Designing a nanobody against a Halomonas YbaY family lipoprotein

The target is a YbaY family lipoprotein from Halomonas, and the sequence used here may be a single domain of it.

Target sequence: MSYPQAFVINAVKRSRLALVTLGLVALTGCAGAPQFTELDAQVEPPAGLEPSDDAELRVRLSDDSGTLAETQATPHDSGPWPVTLRFDRRTFESARSPQLSAELRQQGNLTHITPEPVIVPGPDAGPFSLPLAPRP

The binder is a nanobody (VHH) of 119 residues, which starts as: QVQLQESGGGLVQAGGSLRLSCAASGSISGIYSMGWYRQAPGKLRELVAAIYSDGSLKYADSVKGRFTISRDNAKNTVYLQMNSLKAEDTAVYYCNALVVDDESVDAYWGQGTQVTVSS

The predicted pose of the binder on its target:
């Protein structure tokens, strides 16, 4: 079974919906076949964090122009939390300063963020460590 | 939405000093952190220093004791004082800001300013 690459349409800043959105990847070859690759990361929450039952972890690959890829997960333990982003490798050909970050939302509230973007040197790099710190 | 303007780069002899400035404008409420990254030719962009909204600071190990980050909140400007400069400090220095709101975390970057340290 072929899956289109998980390519999330940029989350609208005003959207309250936590959607796992699979972006459209043209697997039929209209603009060349996608070459999927994966970035592996471990999200490292602060010690003692107990995620709520509705916790939503969002991990994004982004560059100077916006979100390139993202994925979501529901963490159920105190971490660390492995996450894999799968996307079209050609994304790096045009990316400017690609970087990873994580966001933790609990009970509808953004509670933790990656305090510094983690620079991604290329499509085969990793695994990455994505620390979370409390949101100010 | 946030615009970052760097200044203060240039050519300096080893052992010398430079002060970089980064002024933030636009929708600047919600700035969580501002800081400096640098990228030398053929190298990855790396964190140099950051200042967070709570006043805490972070420095790369390679610049500790030589570089100082500070902020003027009235001007929404962050400074990097670079002392005892070395040839390996030669790079393009980029200002960065993280803006946090209820919907997202967004990173903003300046256009970069060149720092060249001659031996």
């Amino acid at each position: 079974m072929s899956y289109p690459q998980a390519f999330v349409i940029n989350a609208v800043k005003r959207s309250r919906l936590a959607l796992v959105t699979l972006g459209l990847v043209a697997l039929t070859g209209c603009a060349g076949a996608p070459q999927f690759t994966e970035l592996d990361a471990q999200v490292e929450p602060p010690a003692g964090l107990e995620p709520s039952d509705d916790a939503e972890l969002r991990v994004r690959l982004s560059d100077d122009s916006g979100t390139l890829a993202e994925t979501q997960a529901t963490p159920h333990d105190s971490g660390p939390w492995p996450v894999t982003l799968r996307f079209d490798r050609r994304t790096f050909e045009s990316a400017r300063s690609p970087q990873l970050s994580a966001e933790l939302r609990q009970q509808g509230n953004l509670t933790h963020i990656t305090p510094e973007p983690v620079i991604v040197p290329g499509p085969d790099a990793g695994p990455f460590s994505l620390p979370l710190a409390p949101r100010p | 939405q946030v615009q970052l303007q760097e200044s203060g780069g240039g050519l300096v002899q080893a052992g010398g000093s430079l002060r970089l400035s980064c002024a933030a404008s636009g929708s600047i409420s919600g700035i969580y952190s501002m800081g400096w990254y640098r990228q030398a030719p053929g190298k990855l962009r790396e964190l140099v220093a950051a200042i967070y909204s709570d006043g805490s600071l972070k420095y790369a190990d390679s610049v500790k004791g030589r570089f100082t980050i500070s902020r003027d909140n009235a001007k929404n400007t962050v400074y990097l004082q670079m002392n005892s400069l070395k040839a390996e400090d030669t790079a393009v220095y980029y200002c960065n800001a993280l803006v946090v709101d209820d919907e997202s975390v967004d990173a903003y970057w300046g256009q970069g300013t060149q720092v060249t340290v001659s031996s």

The site spans strands and loops of the target. It offers a nonpolar surface made of Ile113, Pro115, Pro117 and Pro136, along with polar and charged residues such as Arg60, Gln99, Glu103, Arg105, Glu116 and Arg135. Numbering runs sequentially along each chain and follows no antibody scheme. No experiment stands behind the structures or binding outcomes described here; all are predictions.

At the start, the binder's Tyr32 in CDR1 lies on the nonpolar surface, while Tyr52 and Lys58 in CDR2 meet the target's Glu116. CDR3 contributes Leu98, Val100, Asp102 and Val105, and the framework adds Leu44 and Arg45. Each variant is built on the best design so far, called the current lead, and compared with it.

1. With A107Q, the binder is expected to bind more tightly. Ala107 in CDR3 only grazes the target's Gln99, whereas the longer glutamine reaches it with a hydrogen bond. That bond plausibly explains the gain, even though the binder's Arg45 loses its hydrogen bond to the target's Ser97. A107Q is carried forward.

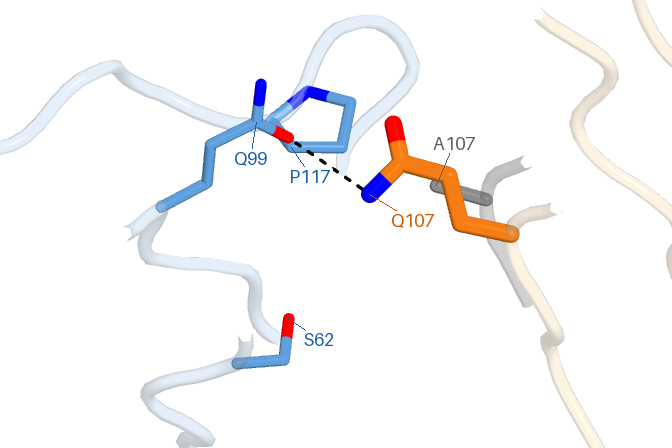
A107Q is shown near the target's Ser62, Gln99 and Pro117, with the old side chain gray, the new one orange and target residues blue. The close-ups each come from a single predicted structure, whose polar contacts are dashed; only those that persist from model to model count as bonds in the text.

2. Variant Y32W is predicted to lower affinity. Tryptophan rests on the target's Ile113, Pro115 and Pro136, just as tyrosine does, so the contacts do not explain the loss. A larger ring need not fit a nonpolar patch better, and Tyr32 stays.

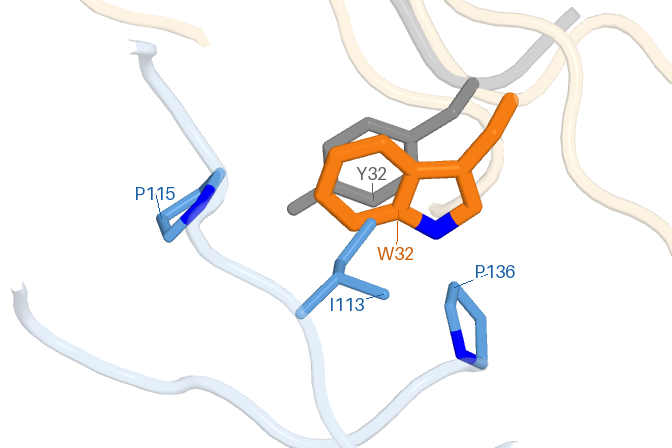
Y32W is shown with the target's Ile113, Pro115 and Pro136.

3. When Y52H + L98Y is introduced, predicted binding is greatly weakened. In the current lead, Tyr52 and Leu98 touch the target only lightly. His52 makes a hydrogen bond to the target's Glu116, and Tyr98 lies against its Ile113, Pro115 and Pro117 while bonding to the Thr114 backbone. However, the binder's Val105 loses its packing against the target's Ile113. The bulky tyrosine may displace a more useful contact, but the two changes cannot be judged separately. Neither is kept.

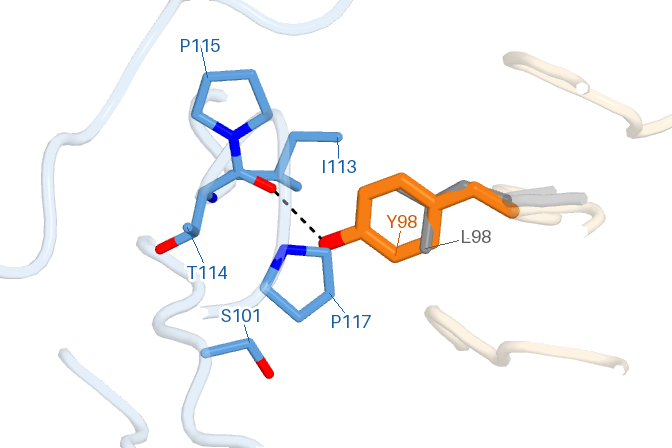
L98Y is shown with the target's Ile113, Thr114, Pro115 and Pro117.

4. The Y52K + D101H variant is modelled as engaging the target far less strongly than the current lead does. Beforehand, Tyr52 brushes the target's Pro115 and Glu116, and Asp101 in CDR3 brushes its Leu110 and Arg135. A lysine near a glutamate looks attractive, but the variant cannot be placed reliably on the target, so no new contacts account for the result. The pair is dropped.

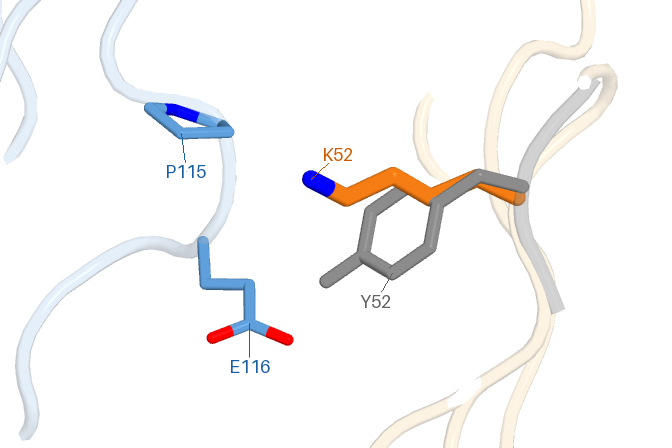
Y52K is shown with the target's Pro115 and Glu116.

5. The model suggests that Y32F + L98N leaves affinity much lower than before. Phenylalanine removes the hydroxyl from the ring lying on the target's Ile113, Pro115 and Pro136, and asparagine puts a polar amide beside the same nonpolar surface. Either could be costly. The variant's binding geometry is too uncertain to say more, and the current lead stands.

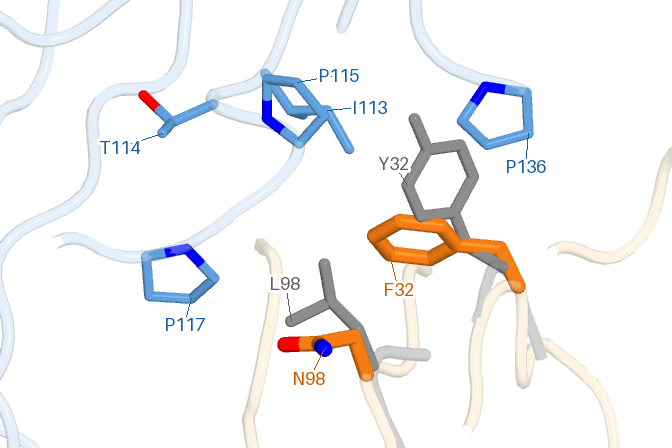
Y32F + L98N is shown with the target's Ile113, Pro115, Pro117 and Pro136.

6. V105Y is predicted to yield a much looser binder. Val105 in CDR3 sits against the target's Glu103 and Ile113, and its backbone bonds to the target's Arg60. With tyrosine, the binder shifts: the ring meets the target's Ala125, Gly126 and Phe128, and the backbone pairs with that of Pro127 and Ser129. The original niche probably cannot hold so large a side chain. Valine is retained.

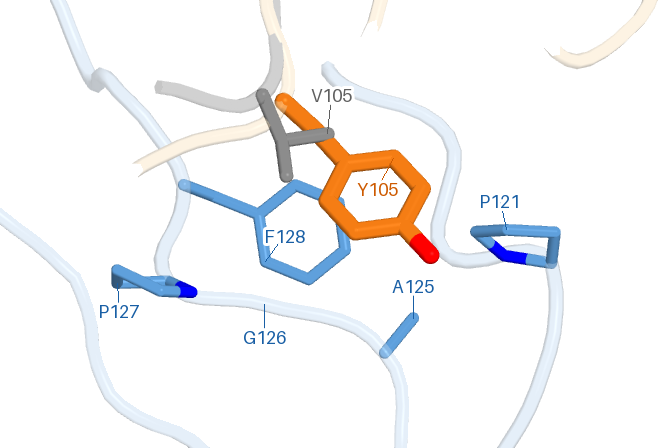
V105Y is shown near the target's Ala125, Gly126, Pro127 and Phe128, with the old binder overlaid on the new pose.

7. With V105K, the binder is expected to bind far less tightly. Lysine might seem a partner for the target's Glu103, but it replaces the compact nonpolar group on the target's Ile113 with a long, charged one. No dependable pose emerges, and the change is discarded. Together with the tyrosine result, this suggests that fit matters more here than charge pairing.

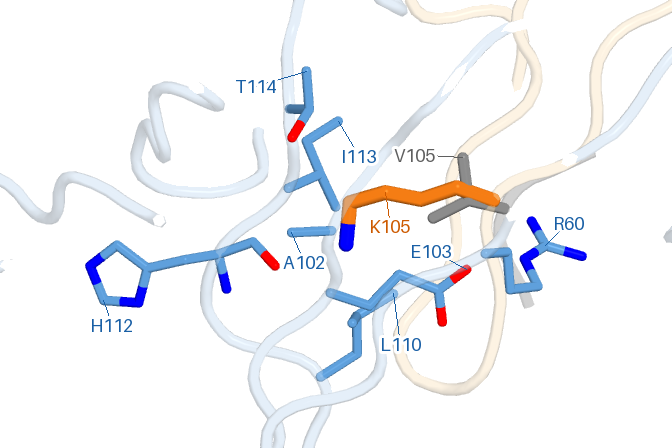
V105K is overlaid on the earlier design's pose, near the target's Arg60, Glu103, Leu110 and Ile113.

8. Variant Y32D + L98T is predicted to lower affinity sharply. Aspartate replaces the ring on the target's Ile113, Pro115 and Pro136 with a short, charged group, and threonine makes binder position 98 smaller and more polar. Lost nonpolar contact is a reasonable guess at the cause, though there is no trustworthy structure to check it against. Both changes are dropped.

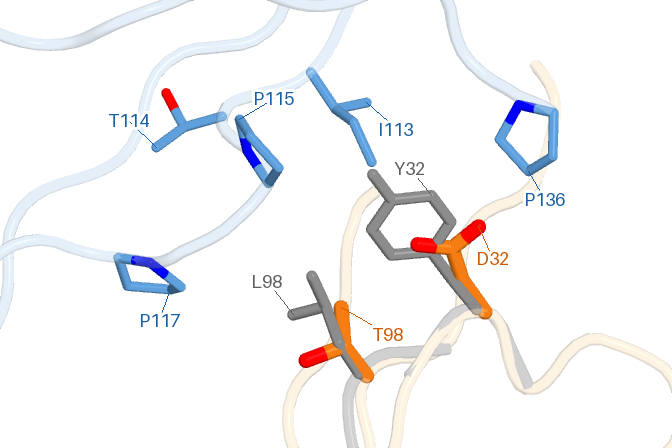
Y32D + L98T is overlaid on the earlier design's pose, near the target's Ile113, Pro115, Pro117 and Pro136.

9. When V105T is introduced, computed binding is weakened, though less than with tyrosine or lysine. Threonine resembles valine in shape, keeps its contacts with the target's Arg60, Glu103 and Ile113, and adds backbone and side-chain hydrogen bonds to Glu103. The binder's Gln107 also gains packing against the target's Pro117. These contacts alone do not explain a loss; perhaps stripping water from the hydroxyl costs more than the bonds repay. Val105 stays.

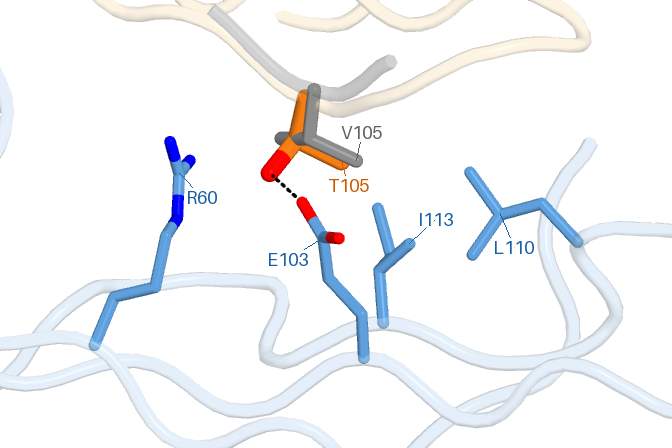
V105T is shown with the target's Arg60, Glu103, Leu110 and Ile113.

10. The D101T + V105T variant is modelled as engaging the target about as strongly as the current lead, which it does not replace. Thr105 makes the same contacts as in variant 9, and Thr101, like the aspartate, only skims the target's Leu110 and Arg135. Since V105T alone is unfavorable, D101T appears to offset it, for reasons the contacts do not reveal.

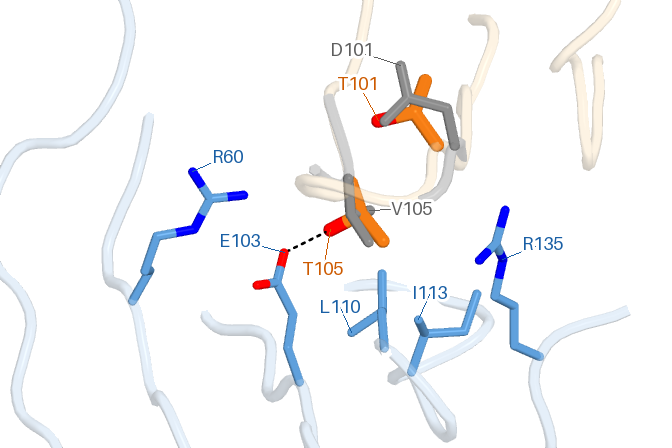
D101T + V105T is shown with the target's Arg60, Glu103, Leu110, Ile113 and Arg135.

11. The model suggests that K58L + V100E leaves affinity far lower than before. In the current lead, Lys58 forms a salt bridge with the target's Glu116, and Val100 leans on its Arg135. The variant binds in a different pose, where neither new residue holds a stable contact. Leucine cannot make the old salt bridge, and glutamate makes no new one with Arg135. Either change may be responsible, and neither is kept.

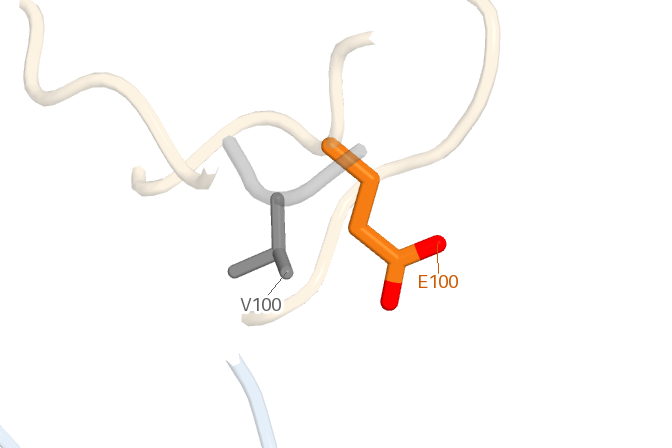
V100E is shown with the old binder overlaid on the new pose and no target residue near enough to draw.

12. Y52F + K58W is predicted to yield a much looser binder, with no reliable placement on the target. Phenylalanine takes only a hydroxyl from a ring in light contact with the target's Pro115 and Glu116. Tryptophan removes the charge that pairs with Glu116 and adds bulk. That makes K58W the likelier cause on chemical grounds, but this variant does not isolate it. The pair is set aside.

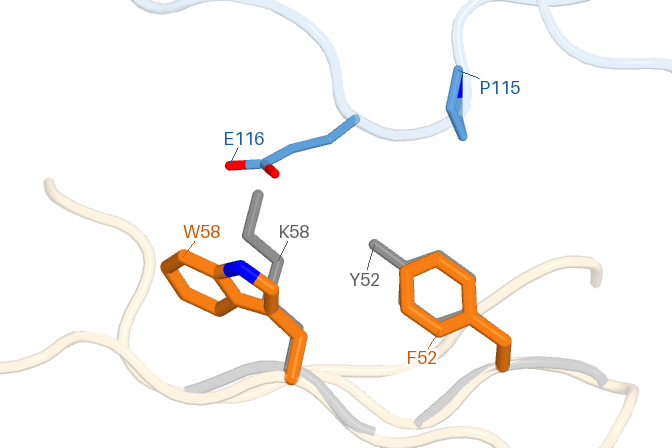
Y52F + K58W is overlaid on the earlier design's pose, near the target's Pro115 and Glu116.

13. With D101Q + D102Y, the binder is expected to bind much less tightly. Asp102 in CDR3 makes a salt bridge with the target's Arg135 and a backbone hydrogen bond to its Arg105. Tyr102 makes neither and merely grazes Arg135, while Gln101 loses even the light contacts of Asp101. The missing charge pair probably contributes, although both changes could matter. Neither is adopted.

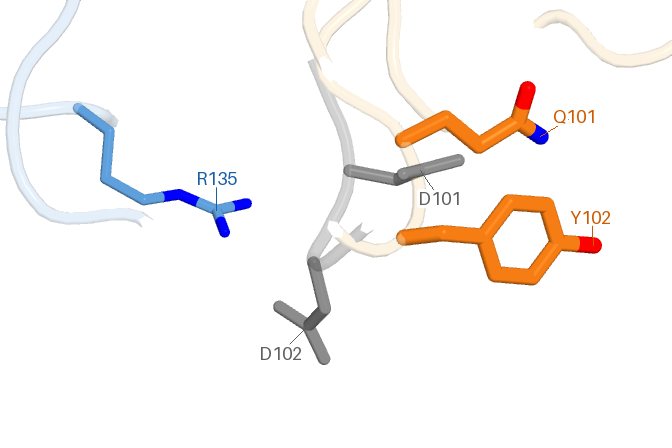
D101Q + D102Y is shown with the target's Arg135.

14. Variant Y52S + Q107N is predicted to lower affinity greatly. Ser52 has no lasting contact with the target, and Asn107, one carbon shorter than glutamine, trades the hydrogen bond to the target's Gln99 for packing against its Pro117. The binder's Tyr32 also loses its packing against the target's Ile113 and Pro115, as does Val100 against Arg135. A regained hydrogen bond from binder Arg45 to target Ser97 and a new salt bridge from binder Asp106 to target Arg60 apparently cannot compensate. The current lead stands.

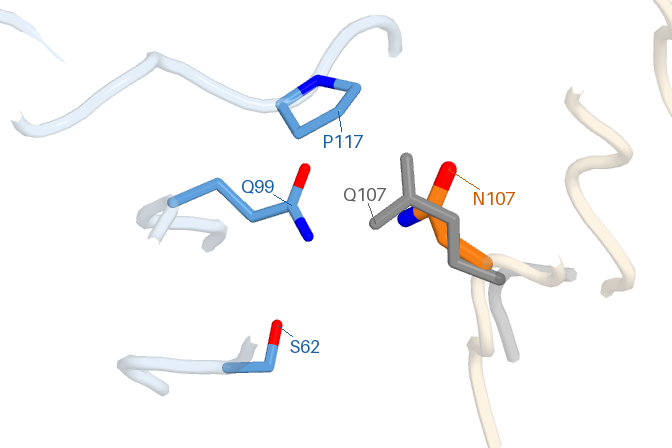
Q107N is shown with the target's Ser62, Gln99 and Pro117.

15. The model suggests that L98I + V100M leaves affinity much lower than before. Ile98 settles against the target's Pro117, which leucine only brushes, and Met100 keeps valine's contact with the target's Arg135 while reaching its Ile113. The binder's Val105 gains packing against the target's Leu110. The added contacts leave the loss unexplained, and the pair is dropped: even exchanges among nonpolar residues can be costly.

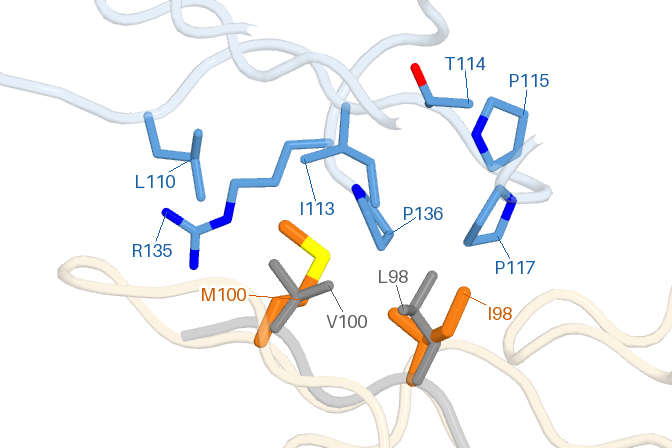
L98I + V100M is shown with the target's Leu110, Ile113, Pro117 and Arg135.

16. K58R + D101T is predicted to yield a tighter binder. Arg58 preserves the salt bridge with the target's Glu116, and Thr101 stays in light contact with its Leu110 and Arg135. Arginine's broad, flat charged group may pair better with a carboxylate, and variant 10 suggests that D101T can help, but the contacts do not divide the credit. Both changes join A107Q in the current lead.

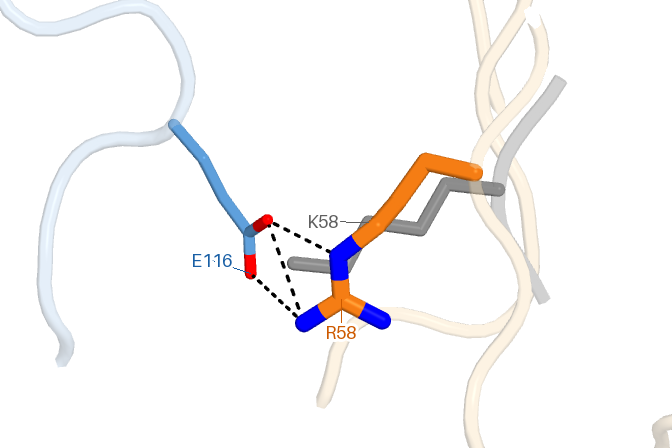
K58R is shown with the target's Glu116.

17. With Y52F + S104G, the binder is expected to bind more tightly. In the current lead, Tyr52 now rests on the target's Pro115, and phenylalanine keeps that contact. Ser104 in CDR3 grazes the target's Arg105, while glycine also brushes its Glu103 and Leu110. The binder's Val100 gains packing against the target's Pro136, and Val105 gains a backbone hydrogen bond to the target's Glu103. Glycine's flexibility may let the loop settle closer, though neither change is tested alone. Both are carried forward.

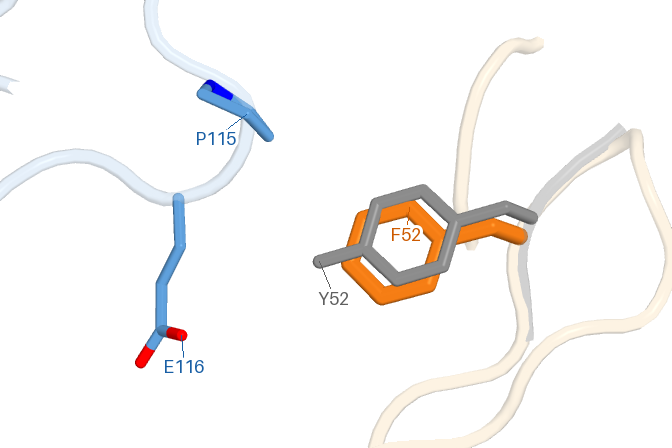
Y52F is shown with the target's Pro115 and Glu116.

The best design overall carries Y52F + K58R + D101T + S104G + A107Q. It is predicted to bind far better than the starting nanobody, and its interface is modelled with confidence.

Final sequence: QVQLQESGGGLVQAGGSLRLSCAASGSISGIYSMGWYRQAPGKLRELVAAIFSDGSLRYADSVKGRFTISRDNAKNTVYLQMNSLKAEDTAVYYCNALVVTDEGVDQYWGQGTQVTVSS

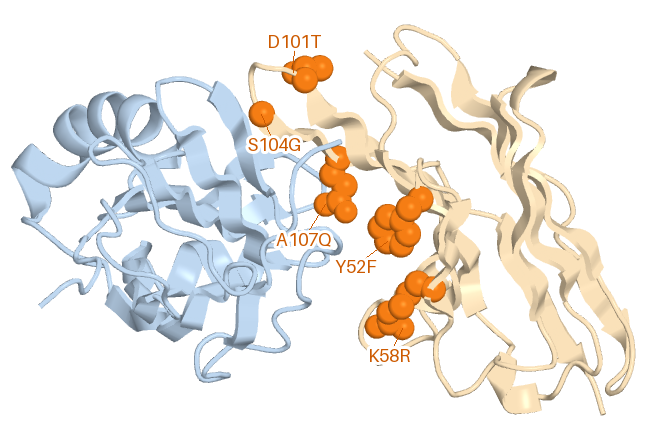
The whole final complex is shown with the target pale blue, the binder pale orange and the side chains that differ from the start as orange spheres.

Against this target, the predictions favor closely fitted nonpolar contacts. The binder's Tyr32 covers the target's Ile113, Pro115 and Pro136, and is preferred to tryptophan. Binder residues Phe52 and Leu98 meet the target's Pro115 and Pro117 respectively, and Val100 lies against its Arg135 and Pro136. Binder position 105, on the target's Glu103 and Ile113, does best with a small, branched, nonpolar side chain: valine outperforms threonine and far outperforms tyrosine and lysine.

Around these contacts, the predictions favor a positive residue at binder position 58 for the target's Glu116, aspartate at 102 for its Arg135, and glutamine at 107, long enough to reach its Gln99. The CDR3 backbone bonds to the target's Arg60, Glu103 and Arg105, and the binder's framework residues Arg45 and Trp109 engage its Asp64. Arg58 with Thr101, and Phe52 with Gly104, are favored as pairs.

The predictions argue against bulk or charge at binder position 105, and against combinations that remove the salt bridges at 58 or 102 or replace Leu98. They also caution against adding contacts for their own sake, since several variants gain packing or hydrogen bonds and still lose predicted affinity.